# Designing a minibinder around a proline on CutA

A proline sits in a loop between two strands of the target, with a leucine next to it and a phenylalanine and two glutamates nearby. The target is a Vibrionaceae protein annotated as the cation tolerance protein CutA, and the binder is a 93-residue minibinder. Nothing here has been assayed: every structure and every effect on binding is a model's prediction.

Target sequence: MNTNSTQMKKPPAKQKERVVMGLQAMDFIQHGTEASLDIVTPLGQRLHFKANFIGFDDQQHIFFTMPKLSKGEYEEFFMEGFNVDIEGISEQGEGALIKFRTRIEHVIYRPVQLLVFPVPQQAKLVLLRNEIRYELRLPGDIQLTNRKLRVVLTDVSSGGCGFSFDAISPEFDVDQRIVLEVVNSANGDTYALSGAIKNGRKKRGKQTYGMVFDDPGKANCRRLLSVLIYDGTKYVFKNPRKEA

Starting binder: MSRRHENLIQMYFLRQMRRARANRGNPEYREELREIMRQMILYFTGEAENVDEEFNESPDSYAEILEKRRRFLRREDPELLEEFEEVVEEMEQ

Predicted complex (target, then binder):
């Protein structure tokens, strides 16, 4: 299946870059994440490869797996002191590219094969979207002329959201105005996410739509976001029963 | 730059110079050798500029950078020193 068929795909927009401390950046990379690495020799030759992030330690070392490469490539490029450009994806909060330059500090062969780099002083975060996107799975309803349509809200940002429902045929047209109502079942609070349909497509047997909020929808979305918390996999409503 | 890191990079450049010299059957080998020497000078010049901002020390001057490379080549492979001096002279024009 072609991976380019996503709910919403934007061209590279005006990228929001910010510089963070290198040690902070390491906390954003999940164990096992595949990153792109470029070793750059002092003569400017480059070797591109992928490797998996293992973690970092209290002496500010970064550990990656070793890639499968030829003996010649290892002999020519894997030297201590060579610069390395590293690019990985953050899964926390913002969906961003983490970019930094470091150098090869050690290449370890025993007891396991590891690449070791010092944590850089700084790293760049490059947002993959114009806005922060929050992944979630919340039930919602859209009022149609003669019925309610039950949907699942799958992601939300300050300016829009994605939702899905089971149906054979498309339900909405581009620019059609809708209100997606989300209810917090724990307390009955409601959030009316109003706006217009931006796109739609069938994905894994479900009708999937994106919408763009109007000004009231944006305000209600901010209210919704203020009562969500990350549970380690997705955003859910805060649990009010945790009061002591 | 640490002294260990500096020595490893110097040894890297030396290996590249030796590879170019070993390929004397290639009619362009001398220009390849000289290009490696130019890149070595440029590499250490660029590193000295970066170190100036990290430490409360004076960075190596251009003259000191060159003298460190001369001492290294004189120690490790004196045959390369004459060619190195020609490259230095060429770069100063």

The proline is P42 and its neighbour is L43. From the binder's first helix, I9, Y12, F13 and Q16 cover this pair and the target's F82, while Q39 and Y43 reach in from the second helix. On the flanks, the binder's R4 and R19 form salt bridges with the target's E80 and E76, respectively.

Each round makes substitutions in the baseline, the best binder so far, and is compared against it.

## The target's L43 and the flanking glutamates

Round 1 is I36F, under which predicted affinity for the target goes down. I36, in the binder's second helix, only grazes the target's L43. The larger phenylalanine rests against it properly, but the binder shifts on the target, bringing its F55 against the target's R103. The added contacts do not explain the loss, though the shift hints that the ring is awkward to accommodate.

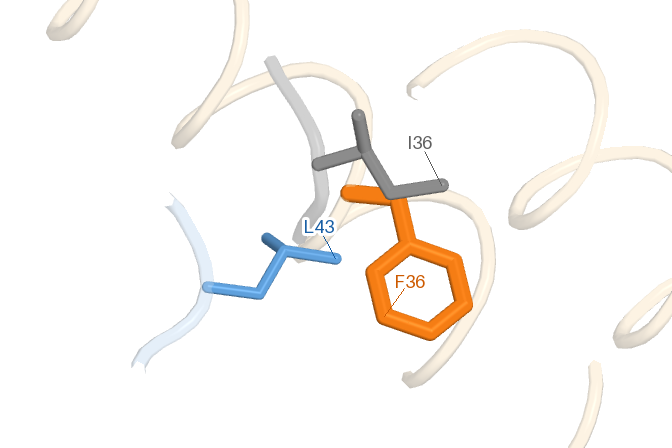
I36F beside the target's L43, with the old side chain in gray, the new one in orange and target residues in blue. Throughout, dashed lines are the polar contacts of just the one model drawn; some don't hold up in repeat predictions, and the text doesn't count them.

In round 2, the R4I form of the binder is predicted to grip the target about as tightly as the baseline. Isoleucine cannot keep arginine's salt bridge to the target's E80 and finds no lasting partner. The binder resettles, with its Y12 hydrogen bonding to the target's T41 and its N50 to the backbone of P42. Either these bonds compensate or the salt bridge is worth little. The starting design stays as the baseline.

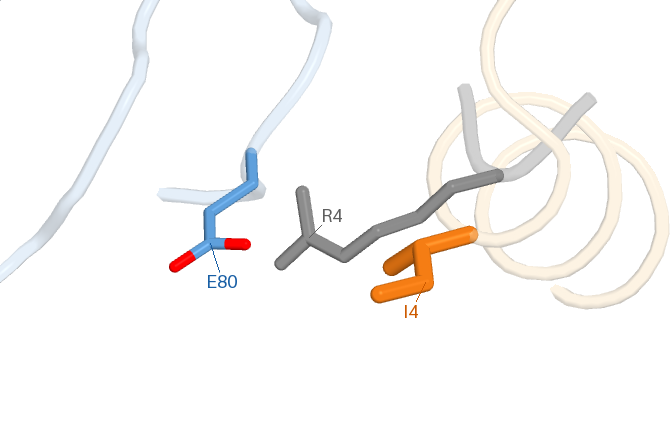
R4I and the target's E80.

Round 3 tries F13M+R15W, and the predicted outcome is a large loss of binding. In the baseline's first helix, F13 lies against the target's P42 and L43, while R15 just brushes M79. The variant cannot be placed on the target with confidence, so its contacts are unknown. Trading a flat ring for a flexible chain could loosen the fit over the proline, and a bulky tryptophan could crowd the edge, but the two effects cannot be separated.

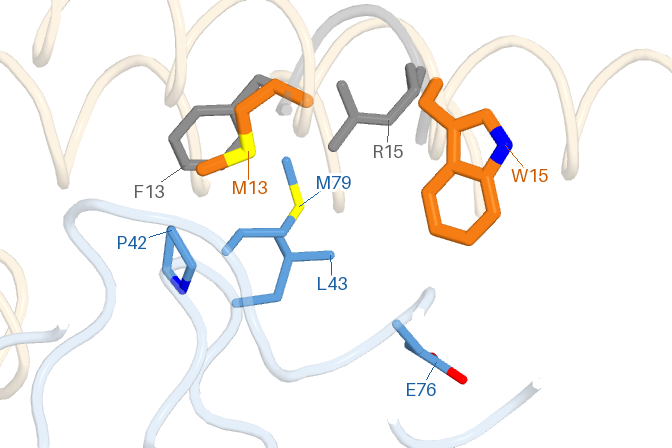
F13M+R15W, with the target's P42, L43, E76 and M79.

If Q16L is introduced, as in round 4, binding is expected to weaken. Leucine touches the target's L43 just as glutamine does, but the binder moves and its Y12 loses contact with L43. A greasier side chain is apparently no help here, perhaps because position 16 also lies near the charged E76 of the target.

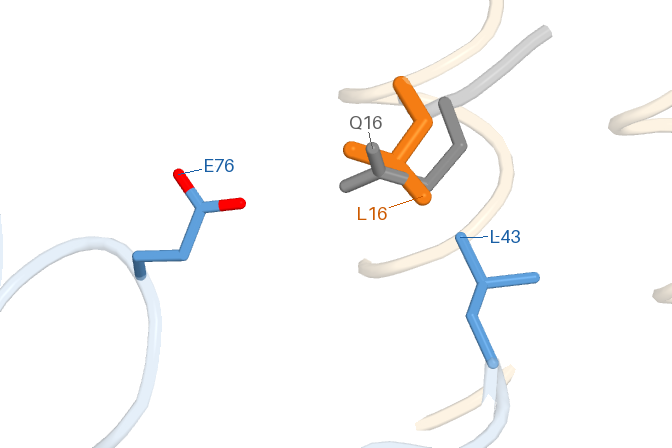
Q16L, with the target's L43 and E76.

The sequence containing Q16H+R19K, in round 5, is predicted to bind more tightly and becomes the new baseline. H16 keeps the contact with the target's L43 and adds a hydrogen bond to E76. K19 gives up arginine's salt bridge and only skims that glutamate. Elsewhere, the binder's Y12 gains a hydrogen bond to the target's T41, and its N50 bonds to the backbone of T41 and P42.

Histidine seems well suited to this border, offering a ring to the leucine and a polar nitrogen to the glutamate. Since the substitutions arrive together, however, neither can claim the gain alone.

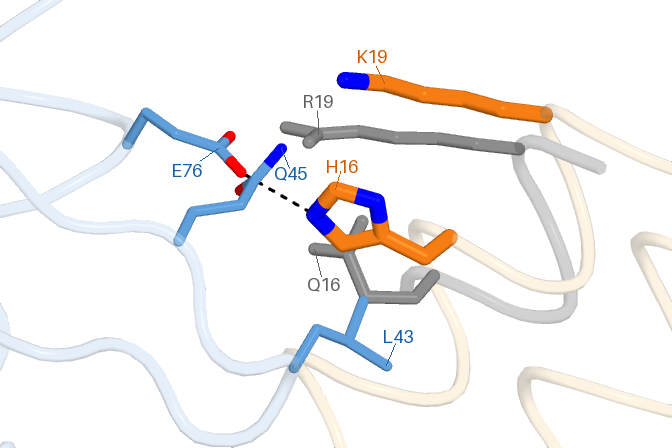
Q16H+R19K, with the target's L43, Q45 and E76.

## The first helix over P42

Under Y12K, in round 6, predicted affinity drops sharply. The binder's Y12 nestles among the target's T41, P42, L43, M79 and F82, with a hydrogen bond to T41. With lysine there, no reliable arrangement of the complex emerges. A slender, charged chain is probably a poor replacement for a broad ring in such nonpolar surroundings.

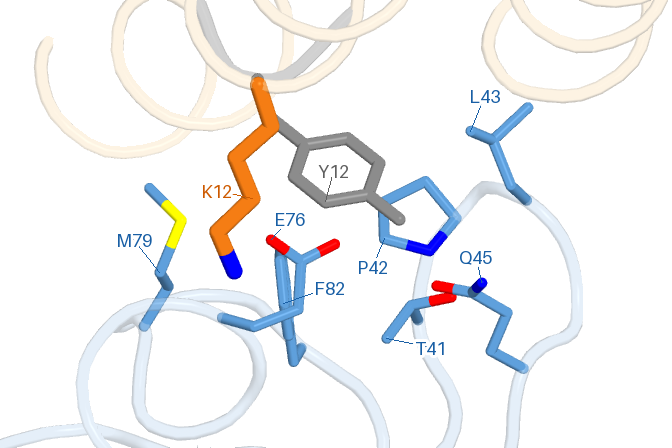
Y12K laid onto the baseline's pose, among the target's T41, P42, L43, Q45, E76, M79 and F82.

Round 7's Y12F+F13L form grips the target less tightly in the prediction. F12 touches the same target residues as tyrosine but has no hydroxyl to bond with T41. L13 still meets P42 and L43, with a smaller, less flat surface than phenylalanine. The missing hydrogen bond is the visible difference, although either substitution could be responsible.

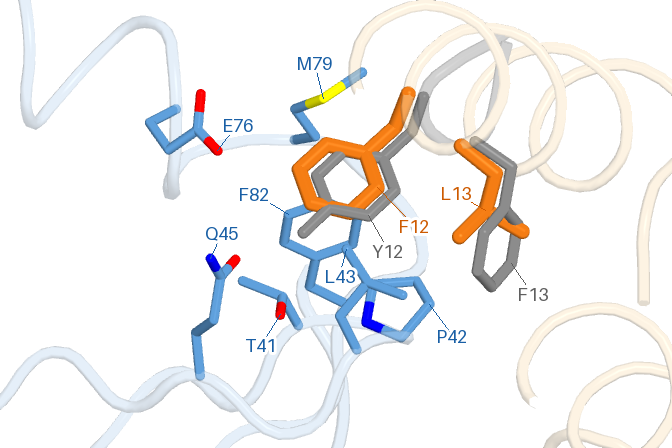
Y12F+F13L, with the target's T41, P42, L43, Q45, E76, M79 and F82.

## The binder's loop and its basic side chains

The computed outcome of K19L+F55T, in round 8, is a loss of binding. In the baseline, the binder's loop residue F55 lies across the target's T102, R103, P118 and P120. Threonine keeps none of these contacts, and L19 loses lysine's faint touch on E76. The hydrogen bonds from the binder's H5 to R103 and from its N50 to the T41 and P42 backbone also disappear. With so much changing, the cause is unclear.

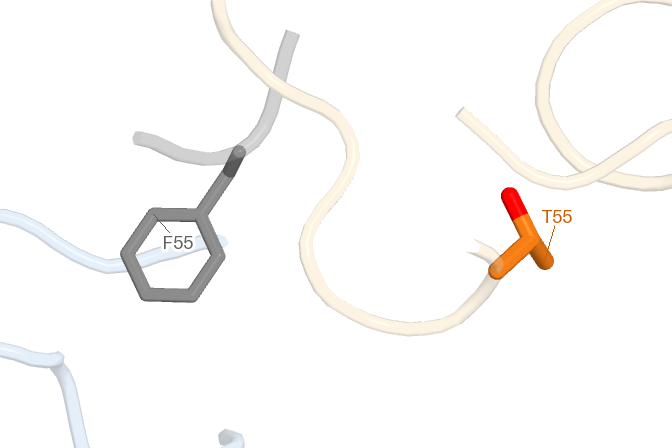
F55T, with the old binder laid onto the new pose and no target residue close enough to draw.

If R4Q+R15K is introduced, in round 9, predicted binding weakens. In this baseline, the binder's R4 pairs with the target's E80 and its R15 with E76. Both salt bridges go: Q4 has no consistent partner, and the shorter K15 scarcely reaches E76. Because R4I costs nothing evident in round 2, position 15 is the likelier cause, though that comparison comes from an earlier baseline.

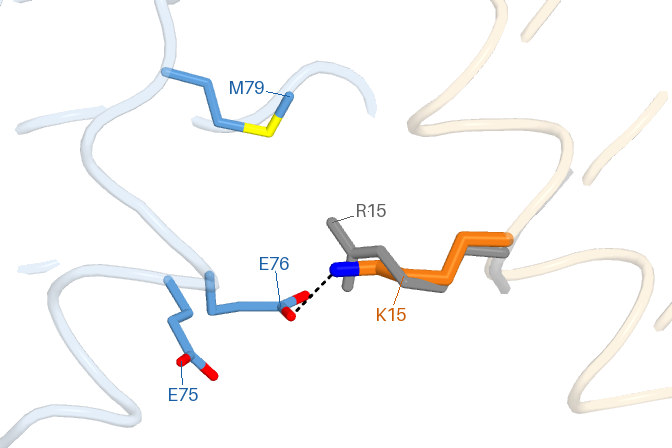
R15K, with the target's E75, E76 and M79.

The round 10 sequence, containing F55N, is modelled as binding with about unchanged tightness, and the baseline stays. Asparagine lets go of the target's T102, R103, P118 and P120, and the binder's N50 loses its hold on T41 and P42. These loop contacts look substantial but appear dispensable. Losing the ring is therefore unlikely to explain round 8 by itself, which leaves K19L, something particular to threonine, or the combination.

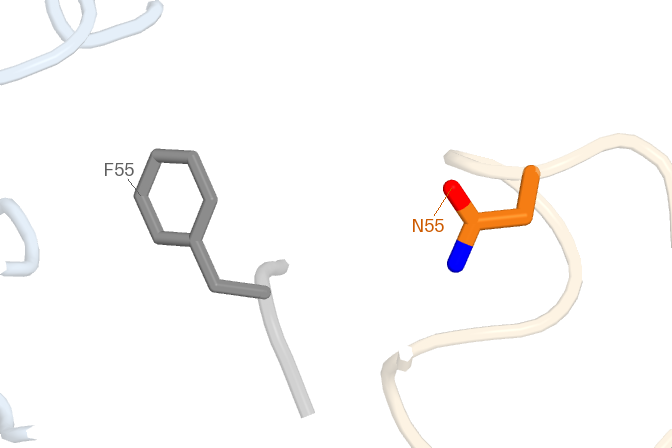
F55N, with the old binder laid onto the new pose and no target residue near enough to show.

## Along the target's M79 and E80

Under L8G, in round 11, predicted affinity holds steady. L8, in the binder's first helix, leans on the target's M79, which glycine hardly reaches. A hydrogen bond from the binder's N56 to the target's N83 is lost too. Leucine's bulk seems to add little here, but removing it brings no advantage, so the baseline is kept.

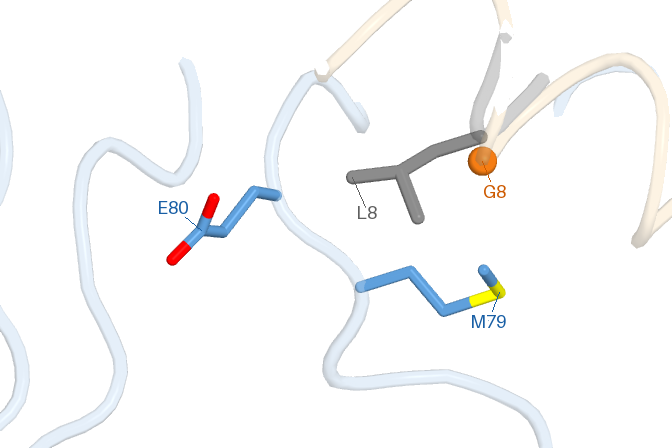
L8G, with the target's M79 and E80.

Round 12's L8M+Y43G form is predicted to grip the target far less tightly. M8 lies against the target's E80 instead of M79, and G43 gives up the contact that the binder's Y43 makes with P42. The binder slides, losing the hydrogen bonds from its H5 and N50.

Since position 8 tolerates even glycine, suspicion falls on Y43G, which uncovers part of the proline and puts a poor helix former into the second helix. Neither substitution is tested alone, so this remains an inference.

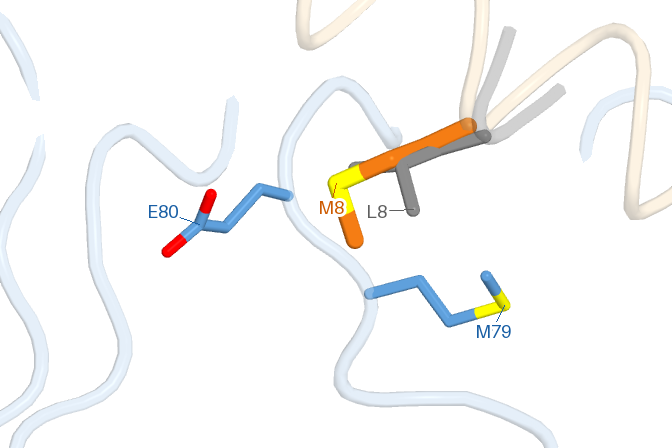
L8M, with the target's M79 and E80.

In round 13, the predicted outcome of L8N is a gain in binding, and the substitution joins the baseline. Asparagine keeps leucine's contact with the target's M79 and adds a hydrogen bond to the backbone of E80. The binder's Y12 also picks up a hydrogen bond to the target's Q45. This fits the glycine result: position 8 appears to profit less from nonpolar bulk than from a short polar group that can reach the target's backbone.

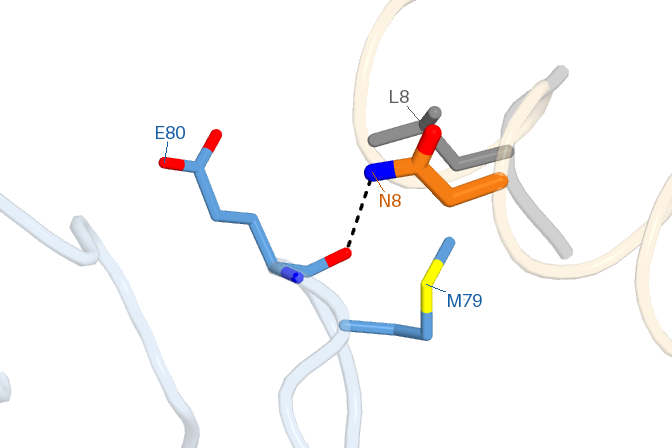
L8N, with the target's M79 and E80.

If R4V is introduced, in round 14, binding is expected to stay about the same. The salt bridge to the target's E80 gives way to a glancing contact, and nothing new forms in return. This strengthens the case that the bridge contributes little, perhaps because water competes for charges at the end of the helix. The baseline keeps R4.

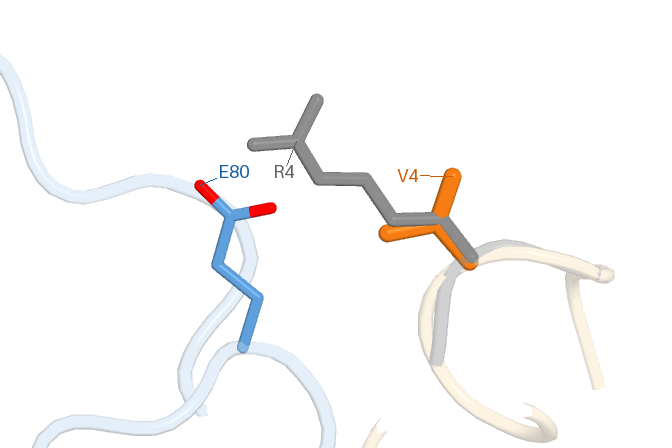
R4V and the target's E80.

The sequence containing R4A+I9A, in round 15, is predicted to bind about as tightly as the baseline and is not carried forward. A4 drops the salt bridge, and A9 only brushes the target's P42 and F82, where isoleucine fits snugly. The binder's H5 trades its packing against E80 and R103 for a hydrogen bond to the backbone of G81. That bond may offset some loss, or I9 may simply matter less than its location suggests.

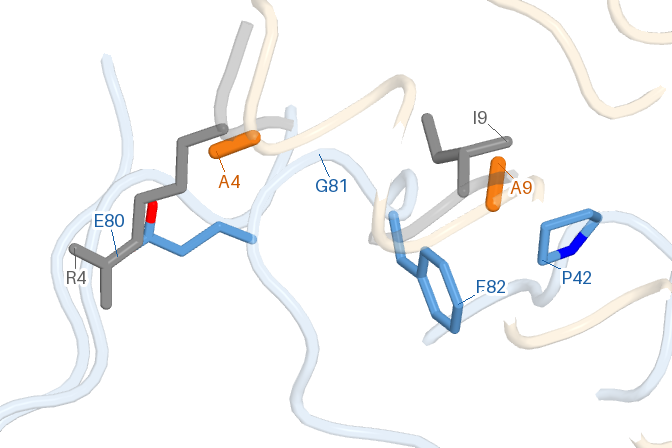
R4A+I9A, with the target's P42, E80, G81 and F82.

## The proline patch and the target's R101

Under Y12R+D52E, in round 16, predicted affinity falls steeply. The baseline's Y12 hydrogen bonds to the target's T41 and Q45 while touching P42, L43 and F82, and its loop residue D52 rests against R101. The variant has no dependable position on the target. D52E only lengthens an acidic side chain, whereas Y12R repeats round 6's exchange of a ring for a positive charge. That makes Y12R the likelier cause, although D52E cannot be cleared.

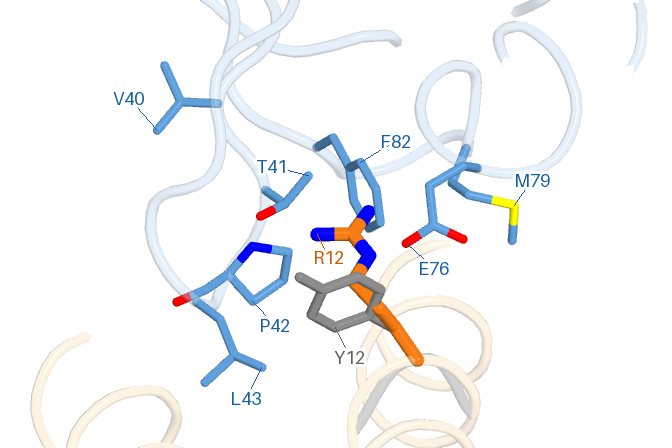
Y12R laid onto the baseline's pose, among the target's V40, T41, P42, L43, E76, M79 and F82.

## The whole interface

The best design is the one from round 13, carrying L8N+Q16H+R19K. Its interface is modelled with confidence, and it is predicted to bind far better than the starting binder.

Final binder: MSRRHENNIQMYFLRHMRKARANRGNPEYREELREIMRQMILYFTGEAENVDEEFNESPDSYAEILEKRRRFLRREDPELLEEFEEVVEEMEQ

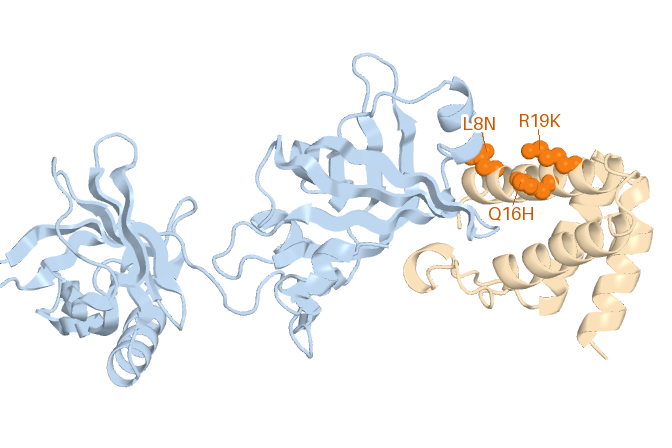
The final complex, with the target in pale blue, the binder in pale orange and the side chains that differ from the start as orange spheres.

The predictions favor aromatic cover over the target's P42 and L43. The binder's Y12 has the clearest support, with a ring for the nonpolar patch and a hydroxyl for T41 and Q45. F13 and Y43 also look worth keeping, though they are only changed in paired substitutions.

Around that patch, the predictions favor side chains that both pack and hydrogen bond: asparagine at binder position 8 for the target's M79 and E80 backbone, and histidine at 16, introduced alongside K19, for L43 and E76. Keeping R15 is prudent, although its salt bridge is not among the final design's contacts. Binder positions 4, 9 and 55 appear more forgiving.

The changes to avoid, by these predictions, are a positive charge at binder position 12, leucine at 16, phenylalanine at 36 and, less certainly, removing the rings at 13 or 43.